User: The target is a DUF6036 domain-containing protein.

Target sequence: MNLFIEKHQGLLKELLLNKVDFIVIGGYSVIFHGYARSTGDVDLWLRPDNVNKLKLLDVLKQMNFDEEDILHIAELDFKKHIVFSMWDEPEKVDFLTRISMIEFEQADQRKIIADIDGVKIPFLHLNDLVLSKFNTGRLKDKADIEELQKIQKEKGSIT

Starting minibinder sequence: NKKRKGAKERIRIIIDLIDGDPVVFVFNAKDFLSKLPRIVEIASKGKLVKFKGINMTEEEQEEHKRMIKEEVKEEYGVDVEVVDEQ

Structure prediction before any mutation:
Amino acid sequence: MNLFIEKHQGLLKELLLNKVDFIVIGGYSVIFHGYARSTGDVDLWLRPDNVNKLKLLDVLKQMNFDEEDILHIAELDFKKHIVFSMWDEPEKVDFLTRISMIEFEQADQRKIIADIDGVKIPFLHLNDLVLSKFNTGRLKDKADIEELQKIQKEKGSIT
Amino acid sequence: NKKRKGAKERIRIIIDLIDGDPVVFVFNAKDFLSKLPRIVEIASKGKLVKFKGINMTEEEQEEHKRMIKEEVKEEYGVDVEVVDEQ
């Protein structure tokens, strides 16, 4: 499966090697579950704790991310609801600590581990993905829900 | 309030929710339009939006704050208060 560009695949591999806890969500998770559409940024849901923050900061330093960006991230409390971005289009990656309706621990127990070109990447479970898009109010999310619910019925996820 | 040569323009937005912890966004200012839908959705459920532009002029910051307020009103029908971060 050729889901990620090389730069994103490299980042995901480094995060996993360094034990950063994350789950792929958003558009790439939608595509992974079978709704072929265009998507923008890679969205990564980080475990909301400051031990995970320190591991992430080490990866960002090792990969030579902008030092000023790293300092701004270091000031954030990962136990809170934060959203930040790294890199520029078309390689931009979004990081966040909370999504709608779901706690990280629950989603982590249900996550789907997929082998993408030799890298074991965690994706948000289909049911959690649908739930997380509920009530966001965005038109894109409504379209995603409709198609993902069709997939749920086909796979028997709601039997 | 002076733009620095070569310095990256960054935006920090803190949205105070009626209940629960604030939501904090930090991103490169050039990504403002791509972030705006998520910011606006959360701001429609908040009581106050605090804005800080790092390495941005006062005029640029005022323009961005105005866009947030206008988009929350247009998309959600809510008049949100958008102020400078102290």

Reply: Every structure and binding outcome here comes from computation rather than experiment.

User: Binder F25, in strand 2, rests against target V83. Hypothetically, would F25V make binding worse or better?

Reply: Far worse, by prediction, so the starting design remains the parent. No reliable bound arrangement emerges, suggesting valine is too small to replace the ring's packing.

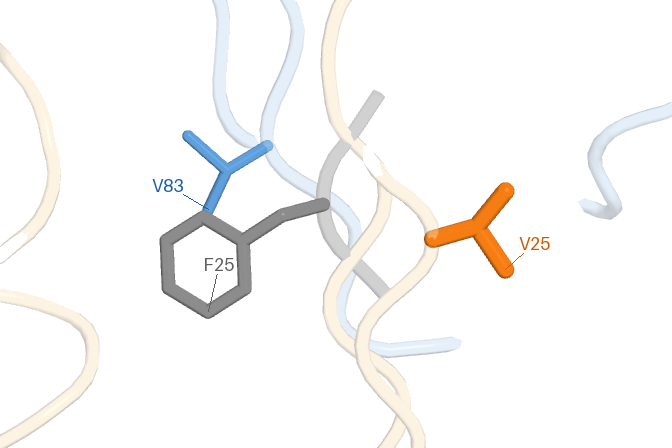
F25V overlaid on the parent's pose near target V83, with the old side chain gray, the new one orange and target residues blue. These views use one predicted model apiece and draw its polar contacts as dashes; the description keeps to bonds found in a majority of the models.

User: Binder K35, in helix 1, hydrogen-bonds to target S85, pairs with D94 and sits near K92. Is K35M harmful or helpful?

Reply: Helpful, the predictions suggest, and this design becomes the parent. M35 packs against target V83, while binder N28 and S34 gain hydrogen bonds. Nonpolar contact and relief from target K92's positive charge probably outweigh the polar bonds lost.

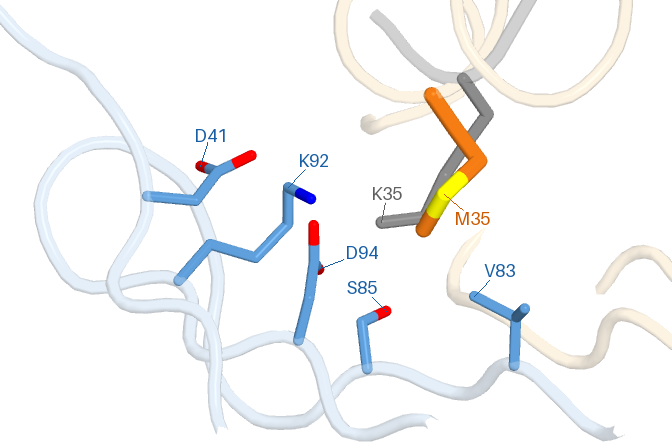
K35M with target V83, S85, K92 and D94.

User: Binder F27 grazes target S85, and binder I42 grazes target H81. Would F27D with I42M disrupt binding?

Reply: No, predicted binding looks undisturbed, and the parent stays. The pose shifts, with M42 against target H81 and V83, and D27 near the similarly charged target D69. Packing and repulsion may cancel.

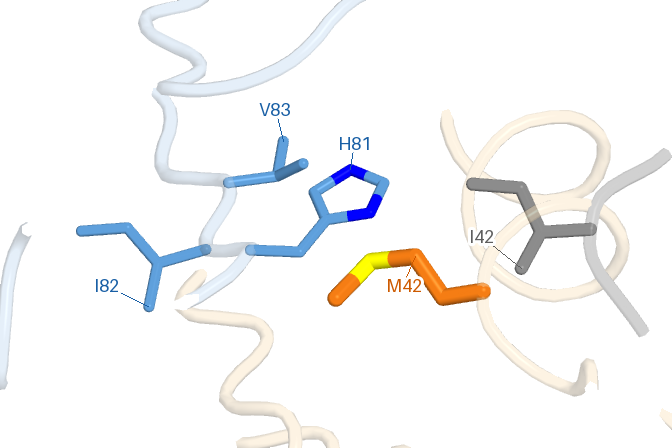
I42M with target H81, I82 and V83.

User: Binder R38, in helix 1, forms salt bridges with target D43 and D94 and touches V83, while binder F27 brushes target S85. Would F27A with R38F make binding worse or better?

Reply: Much worse in the predictions, so neither is kept. A27 still brushes target S85, and F38 contacts target V83 and L96 but cannot pair with the acids. Losing those bridges is the likely cost, though the edits aren't separated.

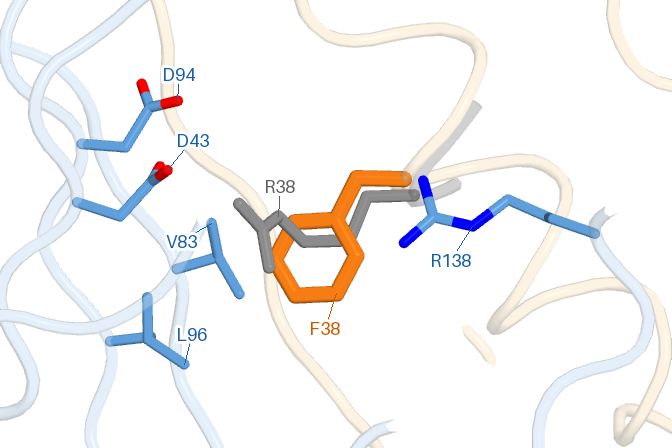
R38F with target D43, V83, D94 and L96.

User: Binder V23, in strand 2, lies against target H81, and binder K45 just reaches target N135. Is V23I with K45G harmful or helpful?

Reply: Very harmful, the predictions indicate, and the parent stands. No dependable pose appears. Isoleucine might crowd the strand, or glycine might loosen helix 1.

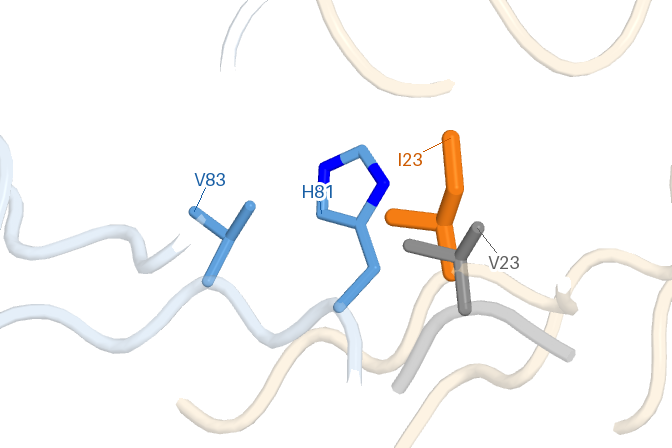
V23I with target H81 and V83.

User: Binder K8 pairs with target D69. Binder R10 pairs with target D66, E68 and D69 and touches H72. Would K8N with R10H disrupt binding?

Reply: Yes, predicted binding weakens, so both are dropped. N8 touches target E68, while H10 hydrogen-bonds to target D69 and still meets H72. These contacts probably cannot replace two positive charges beside an acidic patch.

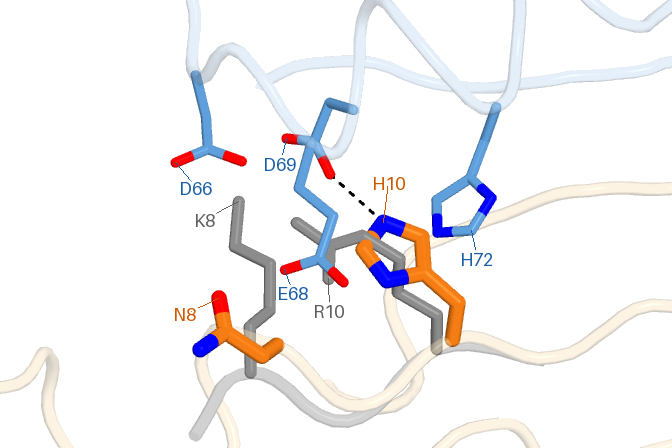
K8N and R10H with target D66, E68, D69 and H72.

User: Given binder V23's contact with target H81, would V23N alone make binding worse or better?

Reply: Far worse, as modelled, so valine stays. The binder adopts a different pose, where N23 has no consistent target partner. Polar asparagine, a poorer strand former, probably fails to hold this segment in place.

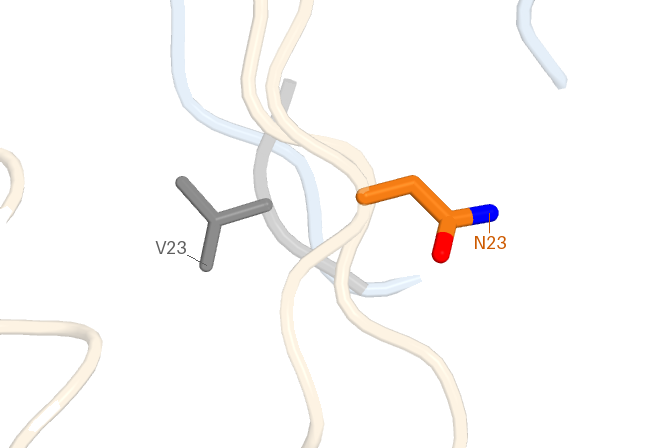
V23N, with the parent overlaid on the new pose.

User: Binder D21 forms a salt bridge with target R98, and binder V23 meets target H81. Is D21K with V23L harmful or helpful?

Reply: Severely harmful, by prediction, and neither carries forward. There is no trustworthy pose to inspect. Lysine could repel target R98, and leucine could fit poorly where valine sits.

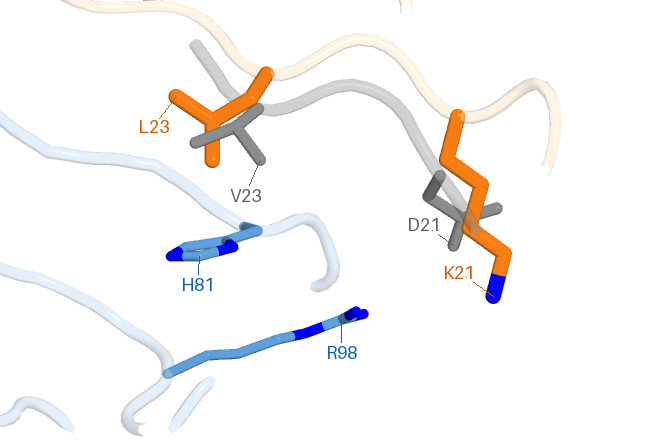
D21K and V23L with target H81 and R98.

User: Binder V23 and F25 contact target H81 and V83, respectively. Would combining V23N and F25V disrupt binding?

Reply: Yes, modelled binding is badly disrupted, leaving the parent in place. No convincing complex forms. Each edit is damaging alone, and together they presumably strip away too much of the strand's nonpolar surface.

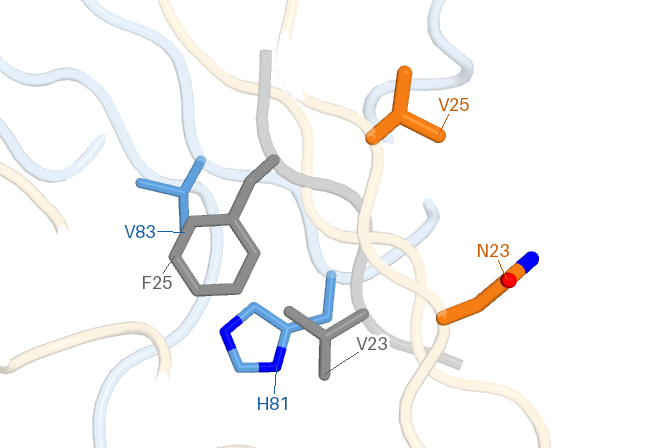
V23N and F25V overlaid on the parent's pose, with target H81 and V83.

User: Binder R10 engages target D66, E68, D69 and H72, while binder N28 hydrogen-bonds to target D88. Hypothetically, would R10W with N28K make binding worse or better?

Reply: Better, by prediction, and both edits join K35M in the parent. W10 lies against target D69 and H72, and K28 forms salt bridges with target D69 and D88. The ring may cover the target helix while lysine takes over some charge pairing, but neither edit can be credited alone.

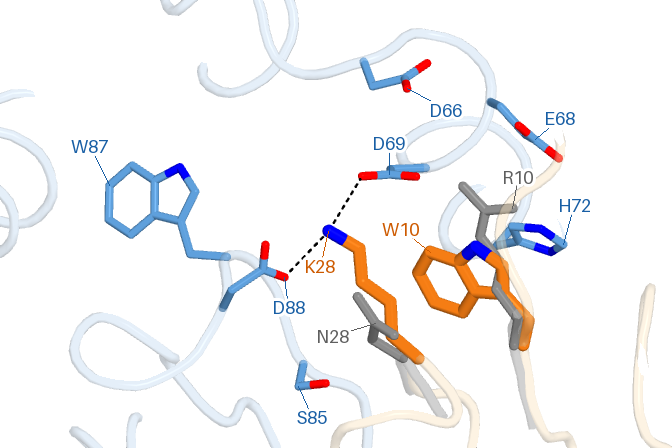
R10W and N28K with target D66, E68, D69, H72 and D88.

User: Binder V24 makes backbone hydrogen bonds with target H81 and V83, and binder F25 touches that same V83. Is V24I with F25I harmful or helpful?

Reply: Neither, apparently: predicted binding is similar, and the parent stays. I24 keeps the backbone bonds and adds contact with target I82. I25 still meets target V83, though binder M35 no longer does. Isoleucine may supply bulk that valine lacks at 25, or I24 may compensate for a loss.

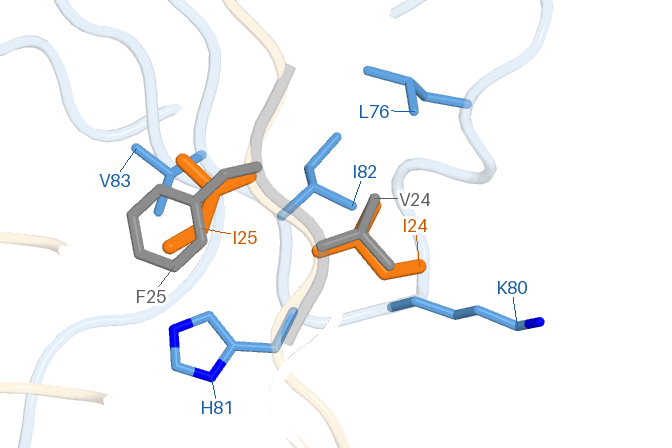
V24I and F25I with target H81, I82 and V83.

User: Binder V23 touches target H81, and binder E41, in helix 1, rests on target T136 and R138. Would V23M with E41D disrupt binding?

Reply: Yes, computed binding falls sharply, so both are discarded. M23 reaches target H81 and V83, D41 keeps only target R138, and binder R38 loses its packing against target V83. Methionine may crowd R38, or aspartate may be too short, but the contacts don't clearly explain so large a drop.

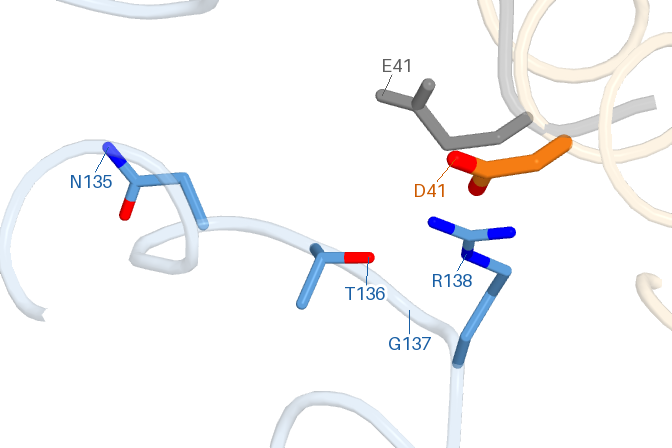
E41D with target N135, T136, G137 and R138.

User: Binder V24 bonds to the backbone of target H81 and V83, with binder F25 against the latter. Would V24R with F25T make binding worse or better?

Reply: Much worse, according to the predictions, and the parent is retained. The backbone bonds persist and T25 touches target V83, while binder M35 loses that contact. The tolerated isoleucine pair looks much the same, so the cause may be greater polarity, which these contacts don't capture.

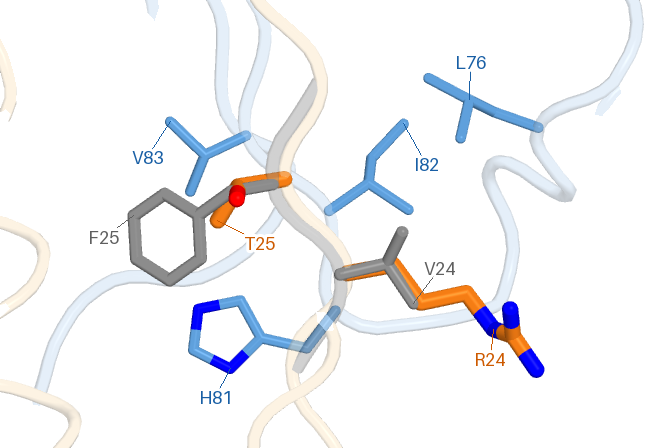
V24R and F25T with target L76, H81, I82 and V83.

User: Binder D31, in a loop, touches target K92 near the acidic D88 and E89. Binder I42 has no consistent partner in this parent. Is D31V with I42F harmful or helpful?

Reply: Helpful, as modelled, and this design becomes the parent. V31 keeps the contact with target K92, F42 settles against target H81, and binder E41 gains a salt bridge with target R138. Reduced repulsion and added aromatic packing may both contribute.

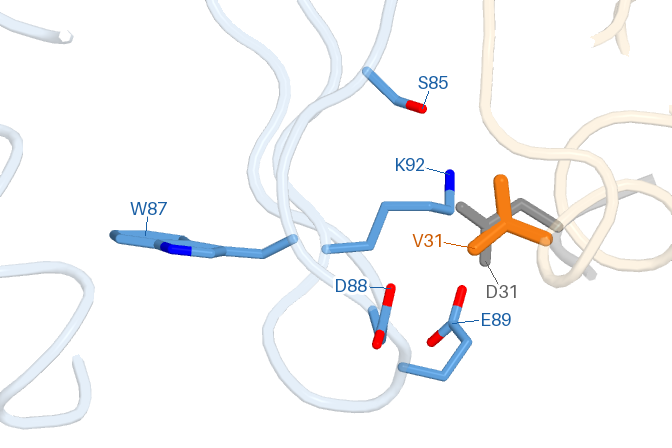
D31V with target D88, E89 and K92.

User: Binder N55, in a loop, skims target E68. Would N55K disrupt binding?

Reply: No, expected binding looks undisturbed, though the edit isn't kept. K55 forms a salt bridge with target E68, but binder K8 trades target D69 for E68, and binder K28 loses target D88. Charge pairs seem to be rearranged with little net benefit.

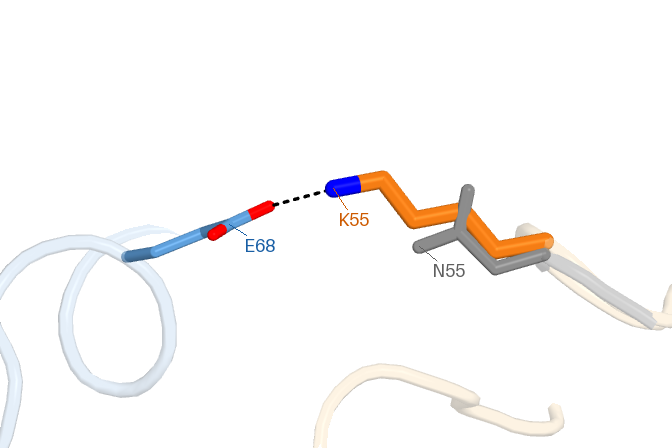
N55K with target E68.

User: Binder P37, in helix 1, makes no lasting target contact. Would P37D make binding worse or better?

Reply: Neither better nor worse, by prediction, so the parent stays. D37 only grazes target R138, probably too lightly for the opposite charges to matter.

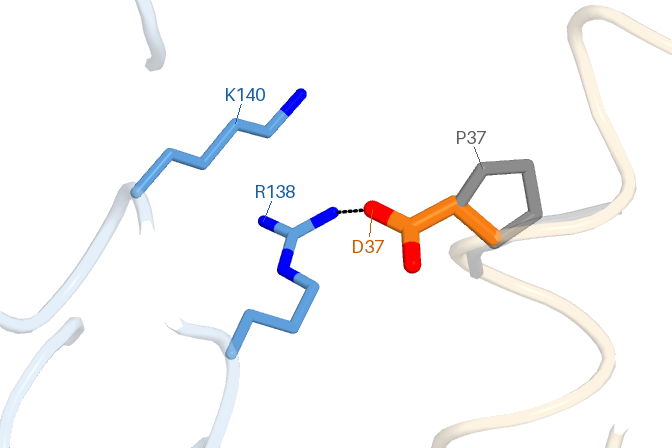
P37D with target R138 and K140.

User: Which design is best overall, and what does this target want from a binder?

Reply: The best carries R10W, N28K, D31V, K35M and I42F. It is predicted to bind far better than the start, with a confidently modelled interface.

Its sequence: NKKRKGAKEWIRIIIDLIDGDPVVFVFKAKVFLSMLPRIVEFASKGKLVKFKGINMTEEEQEEHKRMIKEEVKEEYGVDVEVVDEQ

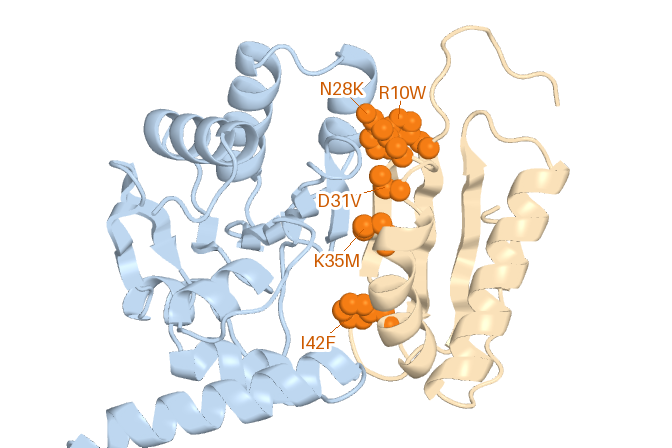
The final complex, with the target pale blue, the binder pale orange and side chains that differ from the start as orange spheres.

The predictions favor a nonpolar binder strand whose V24 and V26 pair with the backbone of target H81, V83 and S85. Position 23 does best as valine: every replacement appears in a much poorer design, although only asparagine is tested alone. Position 25 suits a sizeable hydrophobic residue, either phenylalanine or, alongside I24, isoleucine.

Around that strand, they favor methionine at 35 and, as a pair, valine at 31 with phenylalanine at 42. Complementary charges flank this core: binder K8, K28 and K30 meet the acidic surface of target D66, D69 and D88, with binder W10 covering target H72 nearby. Binder R38 pairs with target D43 and D94, while binder D21 and E41 meet target R98 and R138.

The predictions argue against small or polar residues at 25 and, less certainly because the edits come in pairs, against charge at 24, reversing D21, removing R38's charge or neutralizing both 8 and 10. Extra charges at 37 or 55 bring no clear predicted gain.